# Nanobody design against a nitrate reductase molybdenum cofactor assembly chaperone

The target, a bacterial nitrate reductase molybdenum cofactor assembly chaperone: MNRTRQLFESLAILLSYPKGEIGVVAGQAIAALEGECPEIADRLQEFALTIGRLPLSEREELFTRTFDINPLCCQEVGWQIFGECYDRGGFLVEMRGLLRDRGVTESGELPDHLTHLLALFPRLDDAEAWKLGKDRMVPAIEKMLEGFKDDVNPYRDLLDVVRIVTLKTHLPEGAEHEEADHVR

The starting nanobody, numbered sequentially along the chain: QVQLQESGGGLVQAGGSLRLSCAASGTTSRILEMGWYRQAPGKEREFVAAIRRGGRTNYADSVKGRFTISRDNAKNTVYLQMNSLKPEDTAVYYCAVTVLLLGVKELKQYWGQGTQVTVSS

This is the structural model for those sequences.
């Protein structure tokens, strides 16, 4: 599994309902981030340390309060973009088709759930990924981030990491040919 | 592997003070956080305090203002200064450290054996 795919699959697991210890998945995501986006690996470390101190029951409660009860932060990307508009139905059909065609197994979540799109994203060609990321995933994450009243909720950091790596992974052709002397 | 050596527990009167220490040895690079948890008889283990590599501290509400966590990075040692102790603070106190294990790409937590703190009225 290449480093980009491992990163996005690990981020999808971290944004899923908590089921147990996260040390292996978090470690994999941090290691992958250091290779691709070292400047934000520290943010993911902060998330992982904060969540790791909580017993599972408290992590479950936090997840539910953040994503399931608060509609401002729900992870259905189609909801964030289209709301109650019937256009979401077309997006759901499109996402289900791509998930099937690219070999991403659907969970019990709807096809437009952010965790499905994260697993799908590294399997798309550049044009598809750029459009999905720029026109759907990033704007949806930005709307979710508006639902955070302050910065004490660790999922704010995780969502910001996801936003940044989504933008950086499938940059336009011109951005991929940046001058070699522009070292960060 | 990381080994943890706790000390400083004991019996103290209510209103008194104790200072716990926990020294980490073995692979000392990449310790990201050191902290303390406690478990009273018949209760679940609970978070007490933690300090991160950069110095940021976090405390449980029940101990905020009374307990102070600090670390000596040169010795890989974390301290818990416990003031104004109450009978409710009676518990086994466990040191915990969180390490990033680069070889296996895992964030792993290691635990000490625990030290008894007993606060008498």

All structures and effects on binding described here come from computation, not experiment.

## 1. L100V

The L100V variant should bind the target far less tightly than the parent sequence. In the parent, L100 of CDR3 packs against target I30, whereas the variant has no reliably modelled binding pose. Valine is also hydrophobic, but it is shorter and branches closer to the backbone, so it may be unable to reach the same surface.

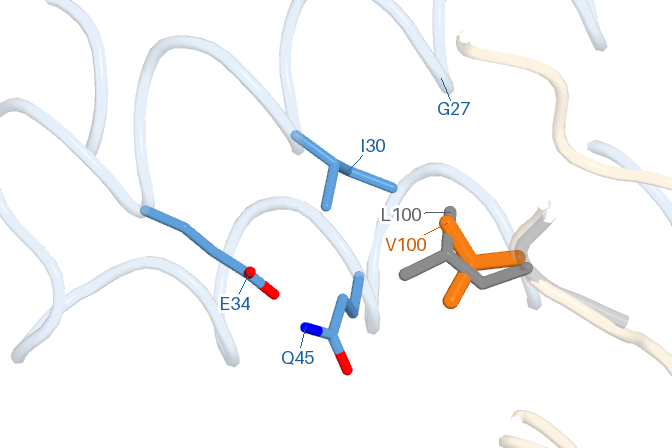
L100V near target G27, I30, E34 and Q45, with the old side chain in gray, the new one in orange and target residues in blue. The close-ups each come from a single predicted structure, whose polar contacts are dashed; the text counts only contacts that most of the models share.

## 2. T98E and L107K

The predicted consequence of T98E with L107K is greatly weakened binding. Both positions lie in CDR3. T98 rests on target L49, while L107 packs against target G23 and A48 and forms a backbone hydrogen bond with G23. No dependable pose emerges for the variant. Each substitution brings a charge to a nonpolar contact, where shedding water is costly, and either could be responsible.

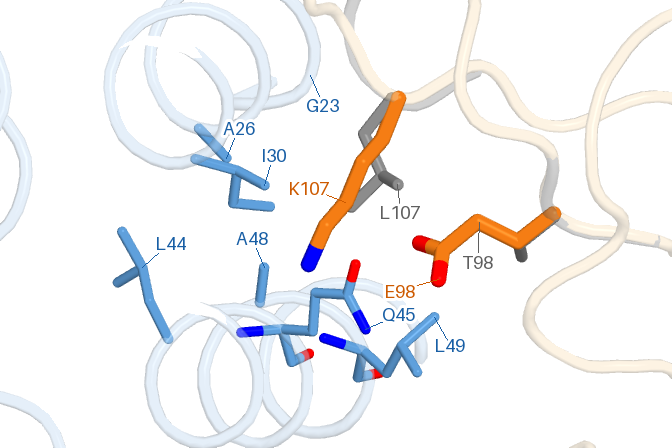
T98E and L107K overlaid on the parent pose, near target G23, I30, A48 and L49.

## 3. T98Y and L101G

As a result of T98Y and L101G, predicted affinity decreases sharply. The model cannot place this variant with confidence. Tyrosine may be too bulky for the space T98 occupies against target L49. L101 has no stable target contact, but glycine there could loosen CDR3, so the two effects cannot be separated.

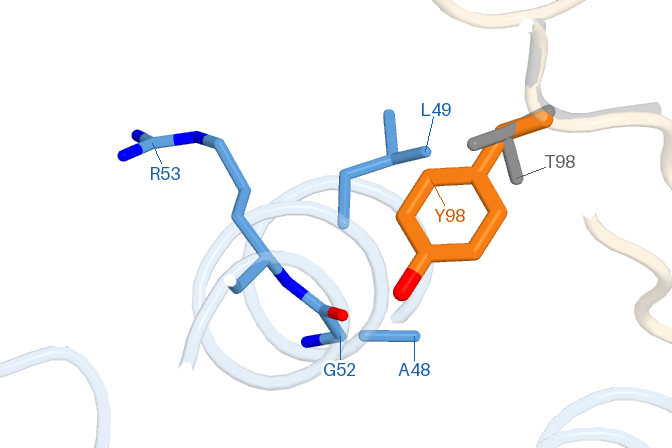
T98Y overlaid on the parent pose, near target A48, L49, G52 and R53.

## 4. R52I and K105N

If you make R52I and K105N in this binder, predicted binding goes down. R52, in CDR2, packs against target E46 and L49, forms a salt bridge with E46 and hydrogen-bonds to T50, although it also lies near the like charge of target R53. Isoleucine only grazes E46 and L49. In CDR3, N105 keeps the lysine's backbone hydrogen bond to target Q28 and its packing on Q28 and A31. The loss of arginine's polar contacts is therefore the likelier cause.

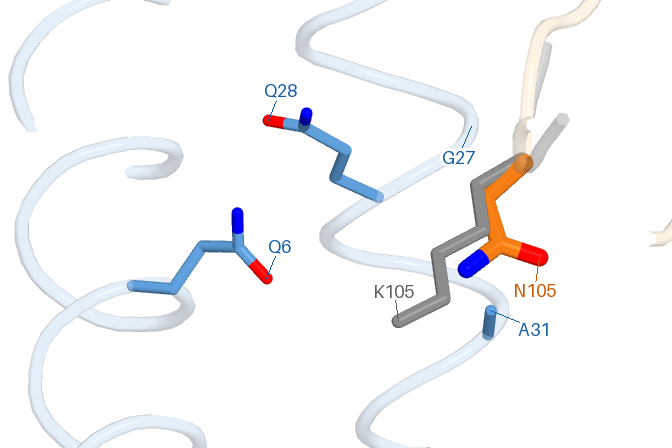
K105N near target Q6, G27, Q28 and A31.

## 5. L100P

The L100P variant should bind much more weakly than the parent sequence. Leucine's contact with target I30 gives way to an uncertain pose. Proline, like valine, has less reach than leucine, and its ring may also distort the CDR3 backbone.

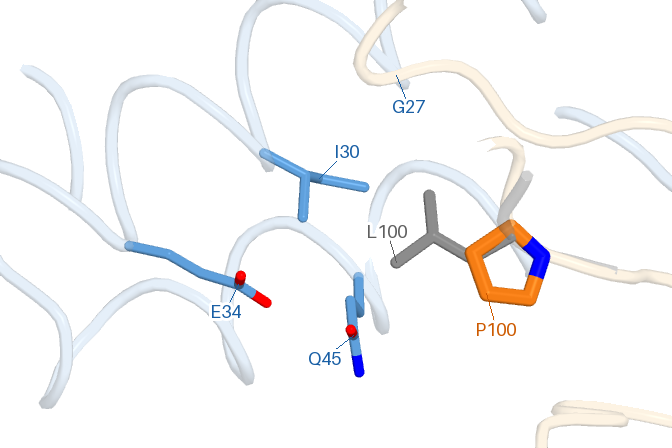
L100P overlaid on the parent pose, near target G27, I30, E34 and Q45.

## 6. L32Y and K105T

The expected consequence of L32Y with K105T is severely weakened binding. L32, in CDR1, normally packs against target Q45 and L49, and K105 lies against target Q28 and A31. The variant yields no trustworthy pose. An aromatic ring might crowd the first site, or a β-branched threonine might fit poorly at the second.

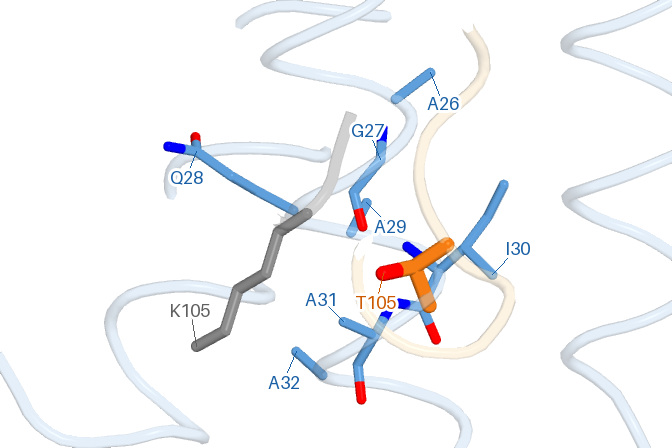
K105T overlaid on the parent pose, near target G27, Q28, I30 and A31.

## 7. K105R

As a result of K105R, computed affinity decreases. Arginine preserves the positive charge, the backbone hydrogen bond to target Q28 and the packing on Q28 and A31. It even adds a hydrogen bond to target Q6. These contacts do not explain the decline, and they show that an extra hydrogen bond need not improve a design.

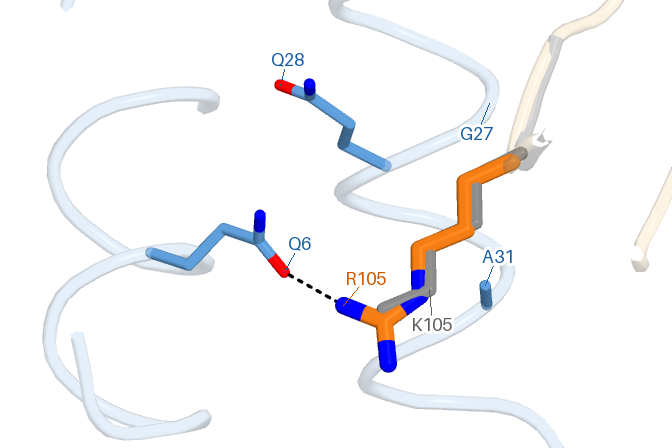
K105R near target Q6, G27, Q28 and A31.

## 8. R52K and E106L

If you make R52K and E106L, modelled binding goes down steeply. No convincing pose remains. Lysine retains the charge of R52 but lacks the broad guanidinium group that may let it engage target E46 and T50 together. E106, in CDR3, packs against target V24, which leucine would seem to suit, but its own effect is not isolated here.

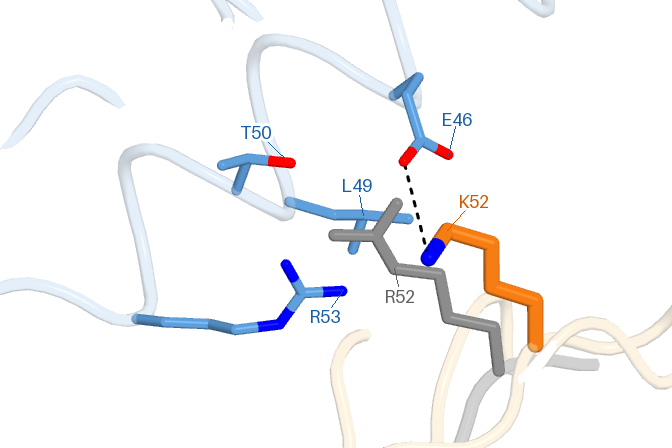
R52K near target E46, L49, T50 and R53.

## 9. N58Y

The N58Y variant should bind the target more tightly than the parent sequence. Both asparagine and tyrosine at this CDR2 position pack against target R53, but an aromatic ring offers arginine a broader surface, which plausibly accounts for the gain. The improvement comes despite the loss of a salt bridge between binder R56 and target E46. This variant becomes the parent sequence.

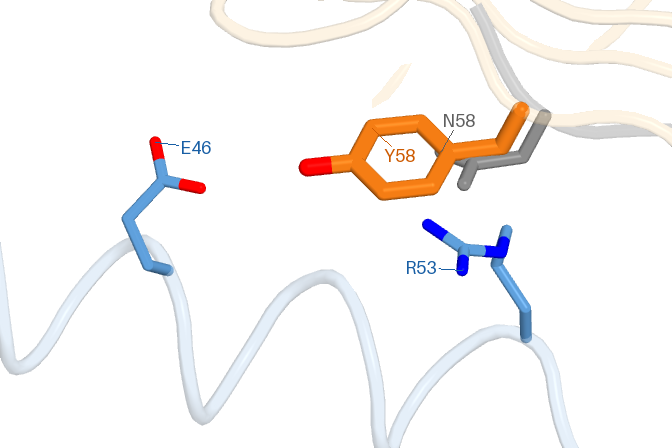
N58Y near target E46 and R53.

## 10. R53S and K105P

The predicted consequence of R53S with K105P is strengthened binding. The binder's own position 53, in CDR2, has no lasting target contact as either arginine or serine. P105 gives up the backbone hydrogen bond to target Q28, but packs against G27 as well as Q28 and A31. Elsewhere, binder L100 and L102 lose their packing on target I30 and A31, respectively.

Proline's compact ring may fit these small helical residues and stiffen CDR3, although R53S could also contribute. Both substitutions are carried forward.

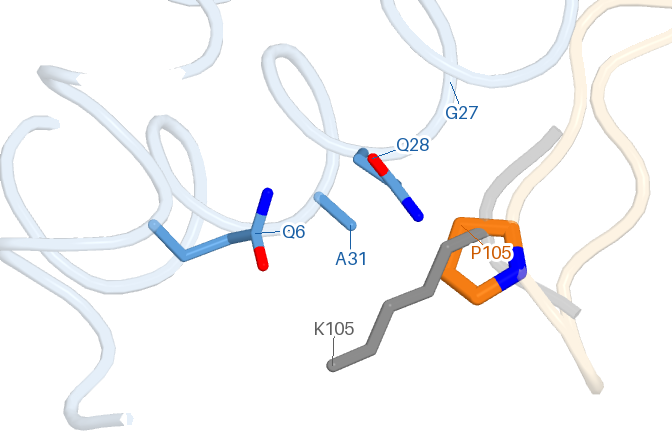
K105P near target Q6, G27, Q28 and A31.

## 11. P105W and E106Q

As a result of P105W and E106Q, predicted affinity falls markedly. Tryptophan touches target A31 and E34, abandoning proline's contacts with G27 and Q28. Q106 still packs against target V24, but binder L107 loses target A48. The large indole may displace the loop from the helix, though removing the charge at 106 could matter too.

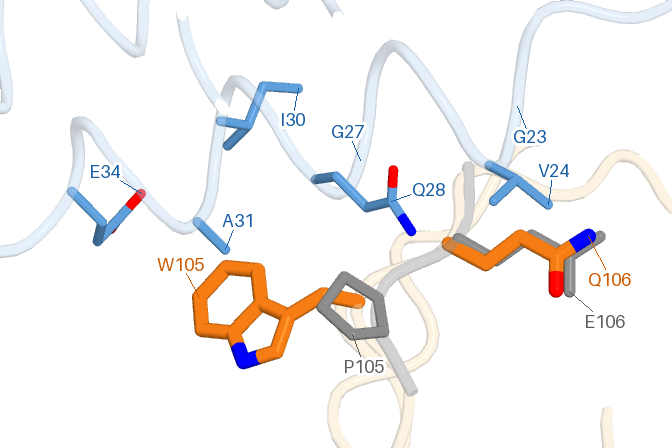
P105W and E106Q near target V24, G27, Q28, A31 and E34.

## 12. Y58K and L100F

If you make Y58K and L100F, expected binding drops a long way. In the current parent, Y58 hydrogen-bonds to target E46, and L100 only brushes target G27 and I30. The variant has no well-defined pose. Lysine removes the ring and could be repelled by target R53, while phenylalanine may be too large for the space beside I30.

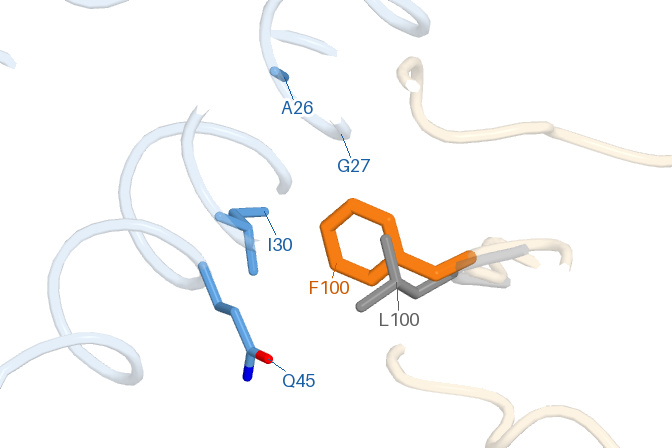
L100F overlaid on the parent pose, near target A26, G27, I30 and Q45.

## 13. L100T

The L100T variant should bind less tightly than the parent sequence. Threonine makes no consistent target contact, and the changes spread. Binder P105 gains a backbone hydrogen bond with target Q28, and L107 gains packing on target I30. However, binder E33 loses its packing on target L49, R52 its packing on target E46, and Y58 its hydrogen bond to E46. Leucine may thus help position the binder even when its direct contact is light.

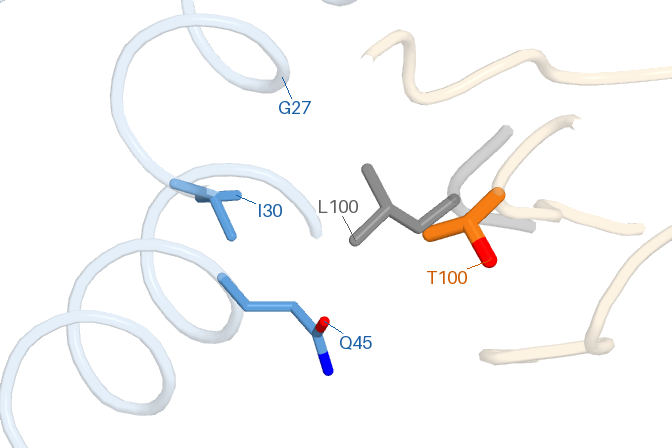
L100T near target G27, I30 and Q45.

## 14. T98V and L102E

The computed consequence of T98V with L102E is tighter binding. Valine packs against target L49 as threonine does, but replaces a hydroxyl with a methyl group, plausibly a better match for leucine. CDR3 position 102 has no persistent target contact before or after, so glutamate may simply face solvent. Binder L107 also gains packing on target I30. Neither substitution can be credited alone, and both enter the parent sequence.

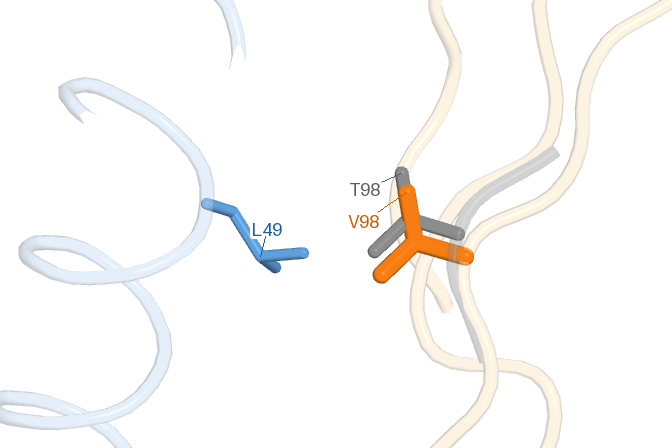
T98V beside target L49.

## 15. R30N and L32I

As a result of R30N and L32I, predicted affinity decreases greatly. In CDR1, R30 forms a salt bridge with target E34, whereas the shorter, neutral asparagine finds no regular partner. I32 retains leucine's contacts with target Q45 and L49, and binder Y58 gains packing on target R53. The missing salt bridge is the most evident explanation, although isoleucine's different shape may contribute. The parent sequence is retained.

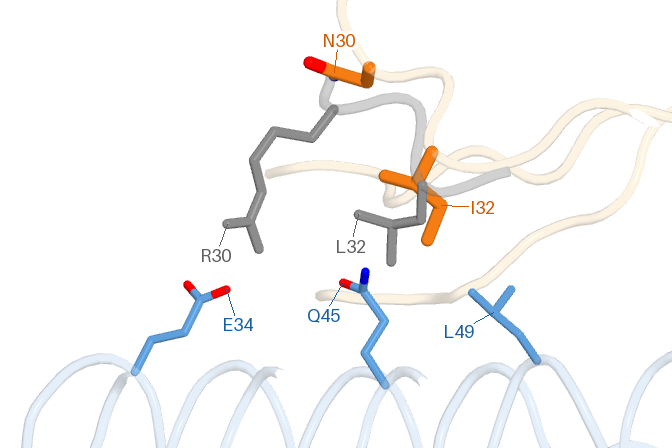
R30N and L32I near target E34, Q45 and L49.

## What the predictions favor

The best design is variant 14, which carries R53S, N58Y, T98V, L102E and K105P. It has a confidently modelled interface and is predicted to bind far better than the starting nanobody.

Its sequence is: QVQLQESGGGLVQAGGSLRLSCAASGTTSRILEMGWYRQAPGKEREFVAAIRSGGRTYYADSVKGRFTISRDNAKNTVYLQMNSLKPEDTAVYYCAVVVLLEGVPELKQYWGQGTQVTVSS

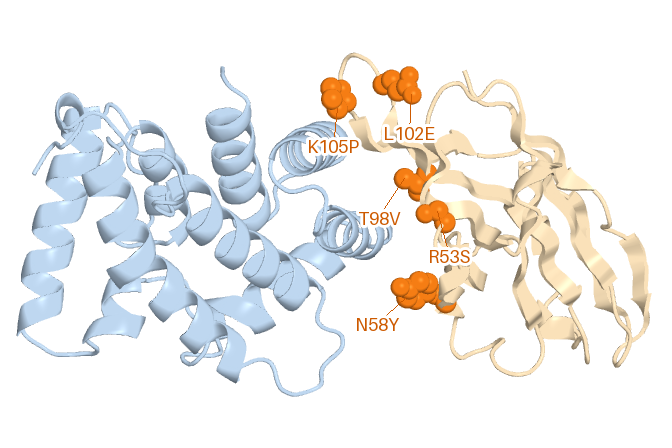
The final complex, with the target in pale blue, the binder in pale orange and side chains that differ from the start as orange spheres.

On this helical surface, the predictions favor closely fitted, largely nonpolar packing. Target L49 takes binder L32, V98 and the side chain of E33. Target G27 and A31 suit a compact proline at 105, with E106 resting on target G23 and V24. L107 packs against target G23 and I30 and hydrogen-bonds to the G23 backbone. Leucine is preferred at 100 over every replacement tried, despite its light contact.

Around this packing, the target's charges call for matching partners: binder R30 for E34, R52 for E46 and nearby T50, and E33 for target R53. Framework aromatics Y37 and F47 also pack against target R53, and tyrosine at 58 supplies a hydrogen bond to E46.

The predictions disfavor smaller residues at 100 and arginine at 105. With the caution that these changes are tested only in pairs, they also argue against replacing R30 or R52, placing charge at 98 or 107, and introducing large aromatic rings at 32, 98, 100 or 105.